Q: The target is a UTRA domain-containing protein from Streptomyces, with this sequence: METAIRRDTAPSQVAELLGIASADQTVIRARHMYDGDRLVQLADSYVPVDVAEAASIESPDPGLGGIISRMRDAGFEQTEAIEEITLYAATSVEAEAFGVEVGSNLLQITHTGYTKTGRAVEVTVHRPSPGWVLRYSPPIS

The starting design is a 67-residue minibinder: MRRRLRFRAKNLDELLELAALLYQQIPNDEGARDEFLAAIAKAIAGAKRKDDDYYYVDIDVPYFPEQ

Structure prediction before any mutation:
């Protein structure tokens, strides 16, 4: 798995899901996930800066359980999530990454994680490769 | 953690395509695919176009991508 980390504004749809202004900064963790040498998923995580600083998730290696466990330990446990399932048309990025034609219909899964107070603290946009069997992990306690 | 899958589609054909794509990406064990099919079929049967001209279908399932 390869991870790139930066601070930047989020796409407007993501900012709306997080309940922040479009000009607000987020910590972005862009991940390439592999099965052997085959790229099987792109995943981009967006976390408000205050949450990211409290959870110390700007490190490339967040440890076992990933950023969810770190956020929980910092007081930002996700107790509910909505997984929004949509189609998108492959851009040149996904076409190159997954070996598909530009414009191919692909699956997008947008995870929004909420704390018990109802605050959205993390959005992850998942773009799995066609035909990749999704792996489910146990709920993070 | 409680998870809800929310399908968003412009029309019923797109909604069926989303369901088919996700079905192919669910592990084929322990009846998971059958459970998904039952849940999504029931939800699609009641689906209605909303004010923004999209169909939204929510189901509660234990299957979600790894973080």
């Amino acid at each position: 798995m390869e991870t790139a980390i930066r601070r930047d504004t989020a796409p407007s749809q993501v900012a709306e899901l997080l309940g922040i202004a479009s000009a607000d900064q987020t910590v972005i963790r862009a991940r390439h996930m592999y099965d052997g040498d085959r790229l099987v998923q792109l995943a981009d995580s967006y976390v408000p800066v205050d949450v990211a600083e409290a959870a110390s998730i700007e490190s490339p290696d967040p440890g076992l359980g990933g950023i969810i466990s770190r956020m929980r330990d910092a007081g930002f446990e996700q107790t509910e999530a909505i997984e929004e399932i949509t189609l998108y048309a492959a851009t040149s990025v996904e076409a190159e990454a997954f070996g598909v034609e530009v414009g191919s219909n692909l699956l997008q899964i947008t995870h929004t994680g909420y704390t018990k107070t109802g605050r959205a603290v993390e959005v992850t946009v998942h773009r799995p490769s066609p035909g990749w069997v999704l792996r489910y992990s146990p709920p993070i306690s | 953690m409680r998870r809800r899958l929310r399908f968003r589609a412009k029309n019923l054909d797109e909604l069926l395509e989303l369901a088919a794509l996700l079905y192919q990406q669910i592990p084929n064990d322990e009846g998971a695919r059958d459970e998904f099919l039952a849940a999504i079929a029931k939800a699609i049967a009641g689906a209605k176009r909303k004010d923004d001209d999209y169909y939204y279908v929510d189901i509660d399932v234990p299957y979600f991508p790894e973080q």

Where do they meet?

A: The binder's first strand pairs with target strand T79–I85. Its first helix lies across the target's I85, L87 and L107 and reaches L134, while its tail meets R135 and Y136. All structures and effects discussed here are computed by a model, not measured.

Q: Binder R6 lies against target I82 and makes backbone hydrogen bonds with E83 and I85. Is R6->K predicted to bind more tightly than the starting design?

A: No, less tightly, and the model cannot place it reliably. Lysine keeps the charge and could make the same backbone bonds, so the cause is unclear.

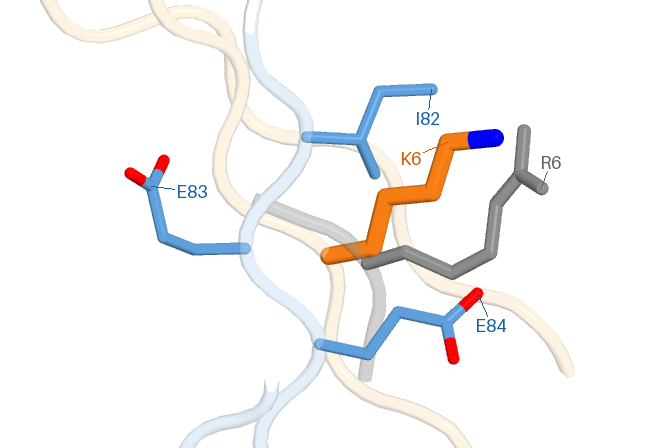
R6->K near target I82, E83 and E84, with the old side chain gray, the new one orange and target residues blue. Only one of the repeated predictions is pictured each time, with dashes for its possible hydrogen bonds; the text counts only contacts that most of the models share.

Q: Binder R4 pairs its backbone with target A81 and E83, and F7 rests on I85. How does R4->Y/F7->G alter predicted recognition?

A: Recognition worsens sharply, with no dependable pose. Glycine removes a large hydrophobic side chain and may loosen the strand, but the two substitutions cannot be separated.

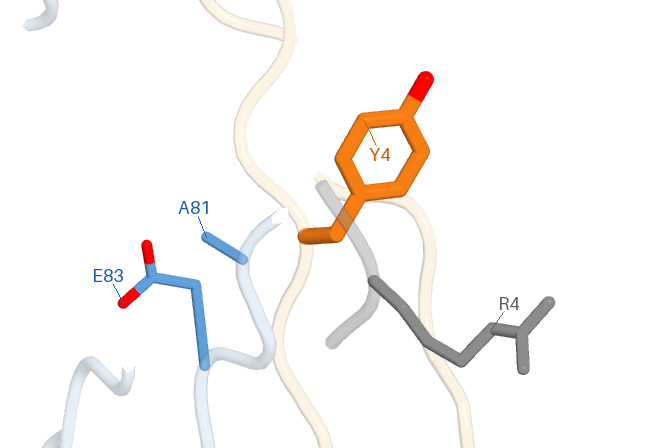
R4->Y, overlaid on the earlier pose, near target A81 and E83.

Q: Binder R3 forms a salt bridge with target E83 and a hydrogen bond with H111, and Y63 touches Y136. Would R3->A/R4->Y/F7->Y/Y63->Q be a step backward?

A: Yes, predicted binding worsens greatly, and the pose is again uncertain. Positions 4 and 7 change in both this mutant and the previous one, which makes them suspects without convicting either.

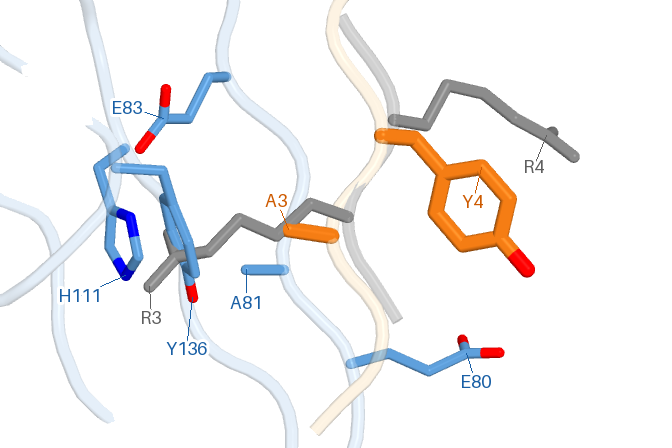
R3->A and R4->Y near target A81, E83 and H111.

Q: Consider P65->L, where the binder's proline only grazes target R135 and Y136. Does it raise, lower or preserve predicted binding?

A: It lowers it. Leucine reaches target I109, W132 and L134, but binder Q25 stops packing against L134, and E14 and Q67 also lose contacts. The tail may gain its new position at the helix's expense.

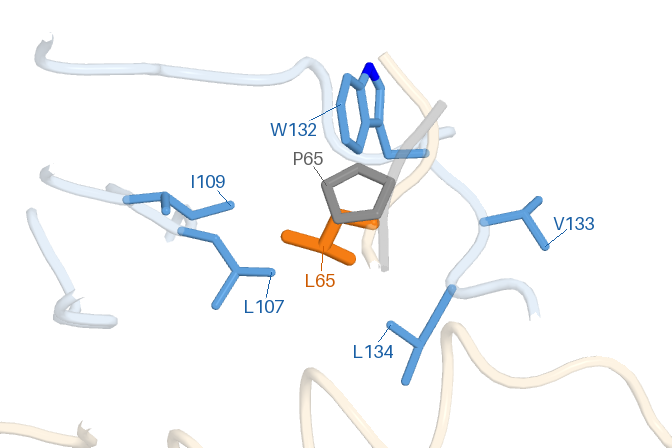
P65->L, with the old binder overlaid on the new pose, near target I109, W132 and L134.

Q: Binder L22 sits at the fringe of target L107, I109 and L134. What would you expect from L22->M?

A: Stronger predicted binding, and this mutant becomes the parent sequence. Methionine settles against target I85 and L107. Its longer, flexible chain probably reaches hydrophobic surface that leucine could not.

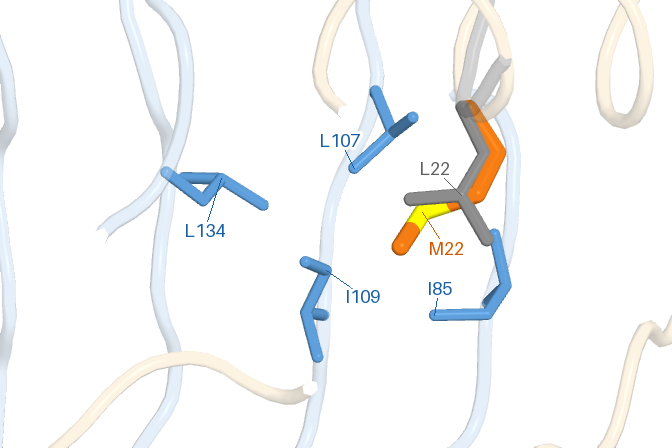
L22->M near target I85, L107, I109 and L134.

Q: Binder Q25 now touches target P128 and L134 and hydrogen-bonds to the S129 backbone, while Y63 meets Y136. Is Q25->H/Y63->W predicted to bind more tightly than the parent sequence?

A: Yes, more tightly, and both substitutions carry forward. Histidine nestles among target L107, P128, P130, G131, W132 and L134, hydrogen-bonding to the W132 backbone and keeping the backbone bond with L134. Tryptophan stays on Y136. A flat, polar ring plausibly suits this loop, though neither substitution is tested alone.

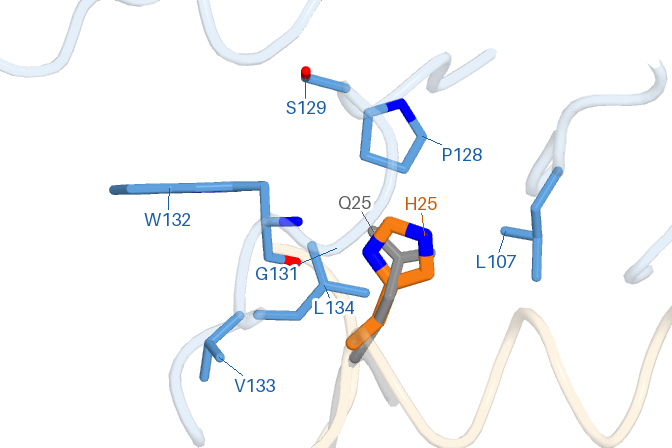
Q25->H near target L107, P128, W132 and L134.

Q: In this parent sequence, binder R3 touches target P139, and L5 lies on E83 and I85. How does R3->M/L5->F alter predicted recognition?

A: Recognition worsens. Both new side chains touch target E83 and Y136, and phenylalanine keeps I85. Losing a positive charge near E83 or crowding the strand could outweigh the added contacts.

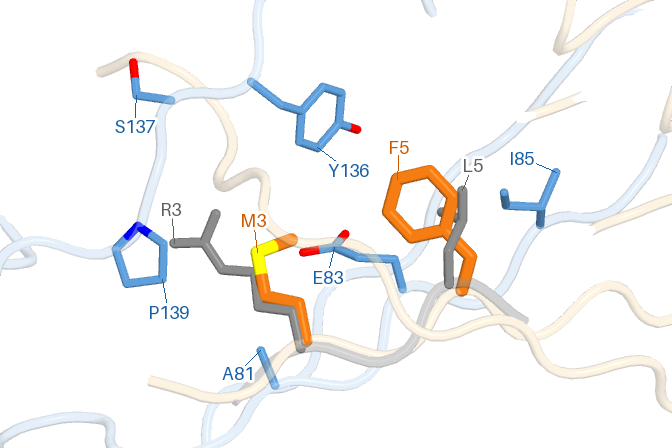
R3->M and L5->F near target E83, I85, Y136 and P139.

Q: Binder L21 rests against target L106 and L107. Would L21->D be a step backward?

A: Yes, a large one in the prediction. Aspartate scarcely reaches target L87 and L107, and binder L5 and M22 both lose I85. A short, charged side chain probably disrupts this hydrophobic cluster.

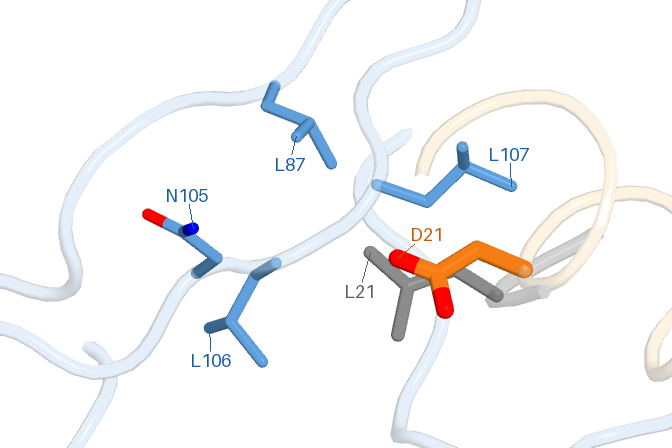
L21->D near target L87, L106 and L107.

Q: Consider F7->K, at the binder phenylalanine resting on target I85. What happens to predicted binding?

A: It falls steeply, and no reliable pose emerges. This isolates position 7, where the hydrophobic ring probably covers I85 and may also support the binder's own fold.

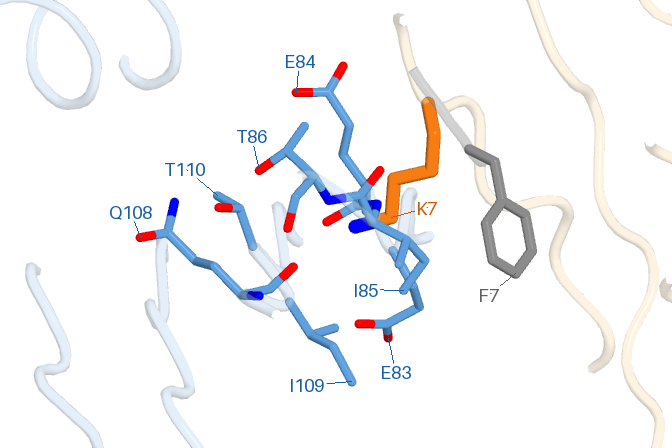
F7->K, overlaid on the earlier pose, near target E84, I85 and T86.

Q: Binder E14 touches target L87, F64 touches S137 and P138, Y56 brushes E84, and R33 has no lasting contact. What would you expect from E14->Q/R33->Q/Y56->V/F64->W?

A: Probably weaker binding. Glutamine 14 keeps L87, while tryptophan moves to target E83, I109 and L134. Binder H25 loses L107 and R8 loses T86. The bulkier tail may disturb its neighbours, but four simultaneous changes obscure the cause.

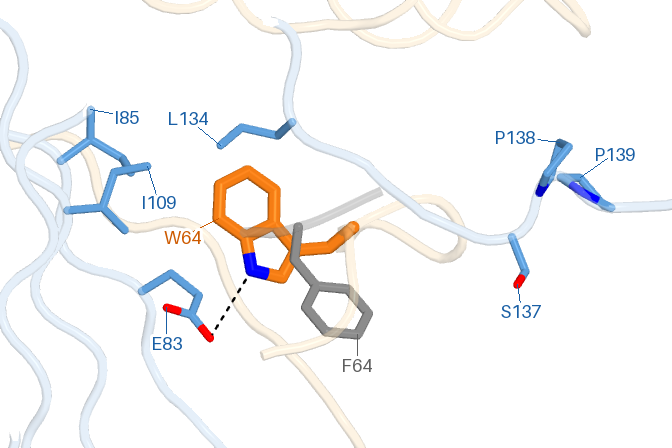
F64->W near target E83, I109, L134, S137 and P138.

Q: Binder Q24 only skims target G131 and V133. Is Q24->M, paired with R33->T away from the interface, predicted to bind more tightly?

A: No, far less tightly. Methionine touches G131, and binder L21 loses L107, but these small differences hardly explain so large a drop.

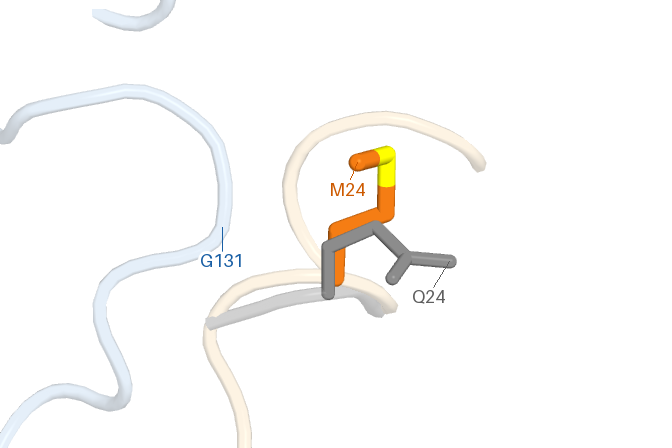
Q24->M beside target G131.

Q: Binder R8 forms a salt bridge with target E84 and touches T86, and Y56 brushes E84. W63 meets Y136, and P65 now sits on I109, H126 and L134. How does R8->Q/Y56->T/W63->Y/P65->L alter predicted recognition?

A: Recognition worsens greatly. Glutamine keeps only the backbone bond to I85, threonine makes no lasting contact, tyrosine hardly reaches Y136, and leucine loses H126. Losses along both strand and tail may add up.

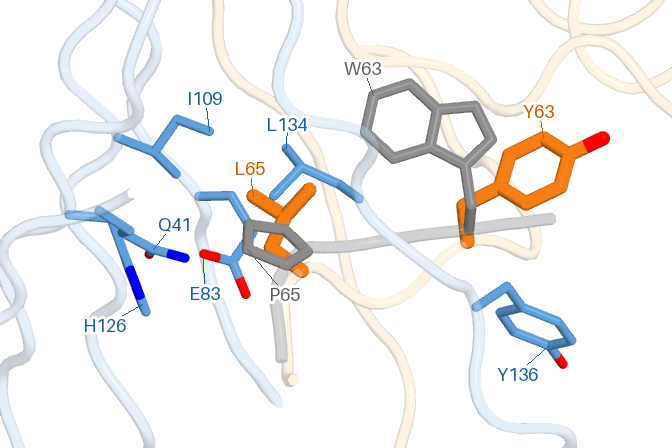
W63->Y and P65->L near target I109, H126, L134 and Y136.

Q: Binder R4 pairs with target A81 and E83, R8 holds E84 and T86, L21 lies on L106 and L107, and N11 has no lasting contact. Would R4->I/R8->K/N11->T/L21->M be a step backward?

A: No, a predicted step forward, giving a new parent sequence. Isoleucine, which favours strands, keeps the backbone bonds. Lysine still lies on E84 and T86 without the salt bridge, so that bridge appears dispensable. Methionine adds L87, perhaps filling the hydrophobic patch better, and threonine stays clear of the target. The credit belongs to the set.

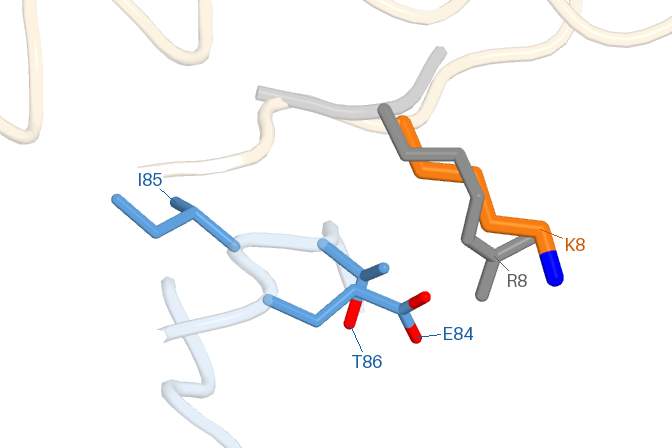
R8->K near target E84, I85 and T86.

Q: Consider R2->K, where the binder's backbone bonds to target T79 and A81. Does it raise, lower or preserve predicted binding?

A: It roughly preserves it, so the parent sequence stays. The same bonds form, suggesting that the backbone does the work here.

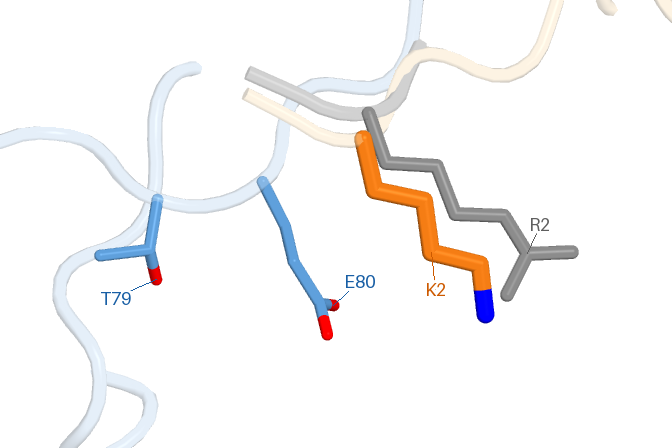
R2->K near target T79 and E80.

Q: Binder L18 covers target I85, T86 and L87. What would you expect from R2->K/L18->V?

A: Probably little change, and it is not kept. Valine touches the same three residues and lysine adds E80, while binder R6, E14 and E17 each lose a contact. A smaller hydrophobic residue seems tolerable here.

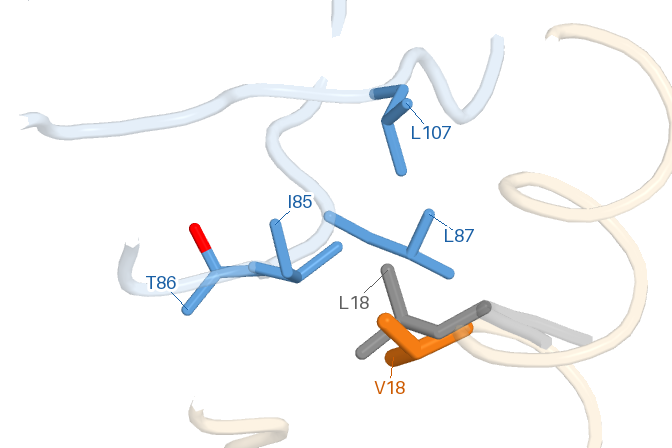
L18->V near target I85, T86 and L87.

Q: Binder N28 has no lasting target contact. Is R2->K/N28->D predicted to bind more tightly?

A: No, about as tightly, so the parent sequence stands. Lysine keeps the backbone bonds and aspartate stays off the target, although binder M22 loses I85.

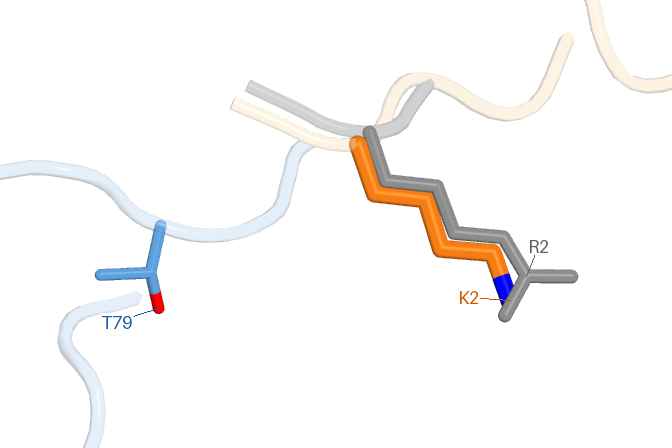
R2->K beside target T79.

Q: Binder A19, next to L18 and its contacts with target I85–L87, makes no steady contact itself. How does L18->V/A19->R alter predicted recognition?

A: Recognition worsens sharply and the binder shifts. Valine and binder K8 lose T86, and M1 loses E80 and A81, despite new contacts elsewhere. Since valine was tolerated alongside R2->K, arginine is the likelier cause. It stays off the target but may disturb the binder's own packing.

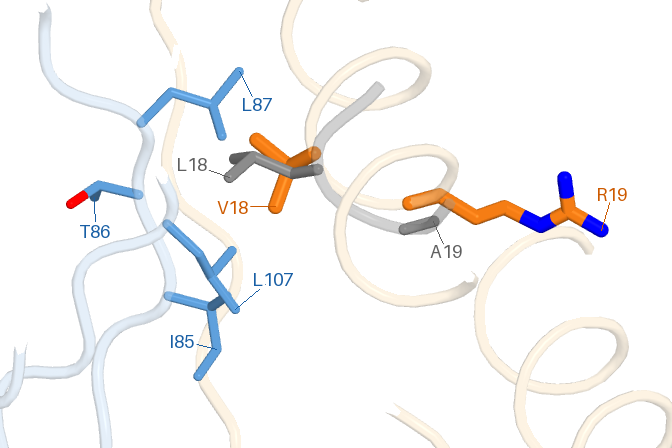
L18->V and A19->R near target I85, T86, L87 and L107.

Q: Binder F7 still rests on target I85. Would F7->R be a step backward?

A: Yes, predicted binding worsens greatly, with no trustworthy pose. Like lysine, arginine puts a charge where a nonpolar ring seems to be needed.

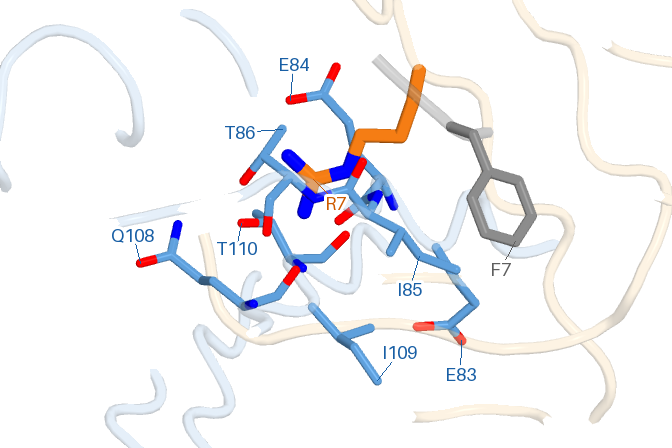
F7->R, overlaid on the earlier pose, near target E84, I85 and T86.

Q: Which design comes out best overall?

A: The one carrying R4->I/R8->K/N11->T/L21->M/L22->M/Q25->H/Y63->W. It is predicted to bind far better than the starting design, with a confidently modelled interface. Its sequence is: MRRILRFKAKTLDELLELAAMMYQHIPNDEGARDEFLAAIAKAIAGAKRKDDDYYYVDIDVPWFPEQ

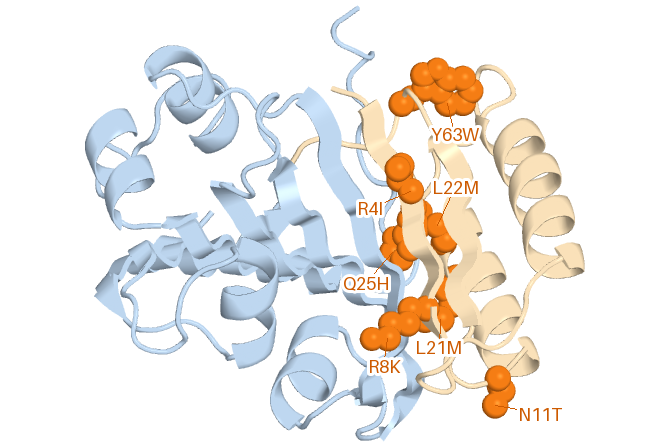
The final complex, with the target pale blue, the binder pale orange and side chains that differ from the start as orange spheres.

Q: What does this target want from a binder?

A: The predictions favour a strand, binder positions 2–8, whose backbone pairs with target T79–I85. Arginine or lysine serves at 2 and 8, but arginine is preferred at 6 and phenylalanine at 7.

They also favour hydrophobic side chains over target I85, L87 and L107: leucine or valine at binder 18, and methionine at 21 and 22. The best design sets histidine 25 into the target's P128–L134 loop and keeps proline 65 in the tail.

They argue against charge at binder 7 or 21 and, less certainly, against arginine at 19 or bulkier residues at 64 and 65. Added contacts do not guarantee better predicted binding, particularly when the helix loses contacts in exchange.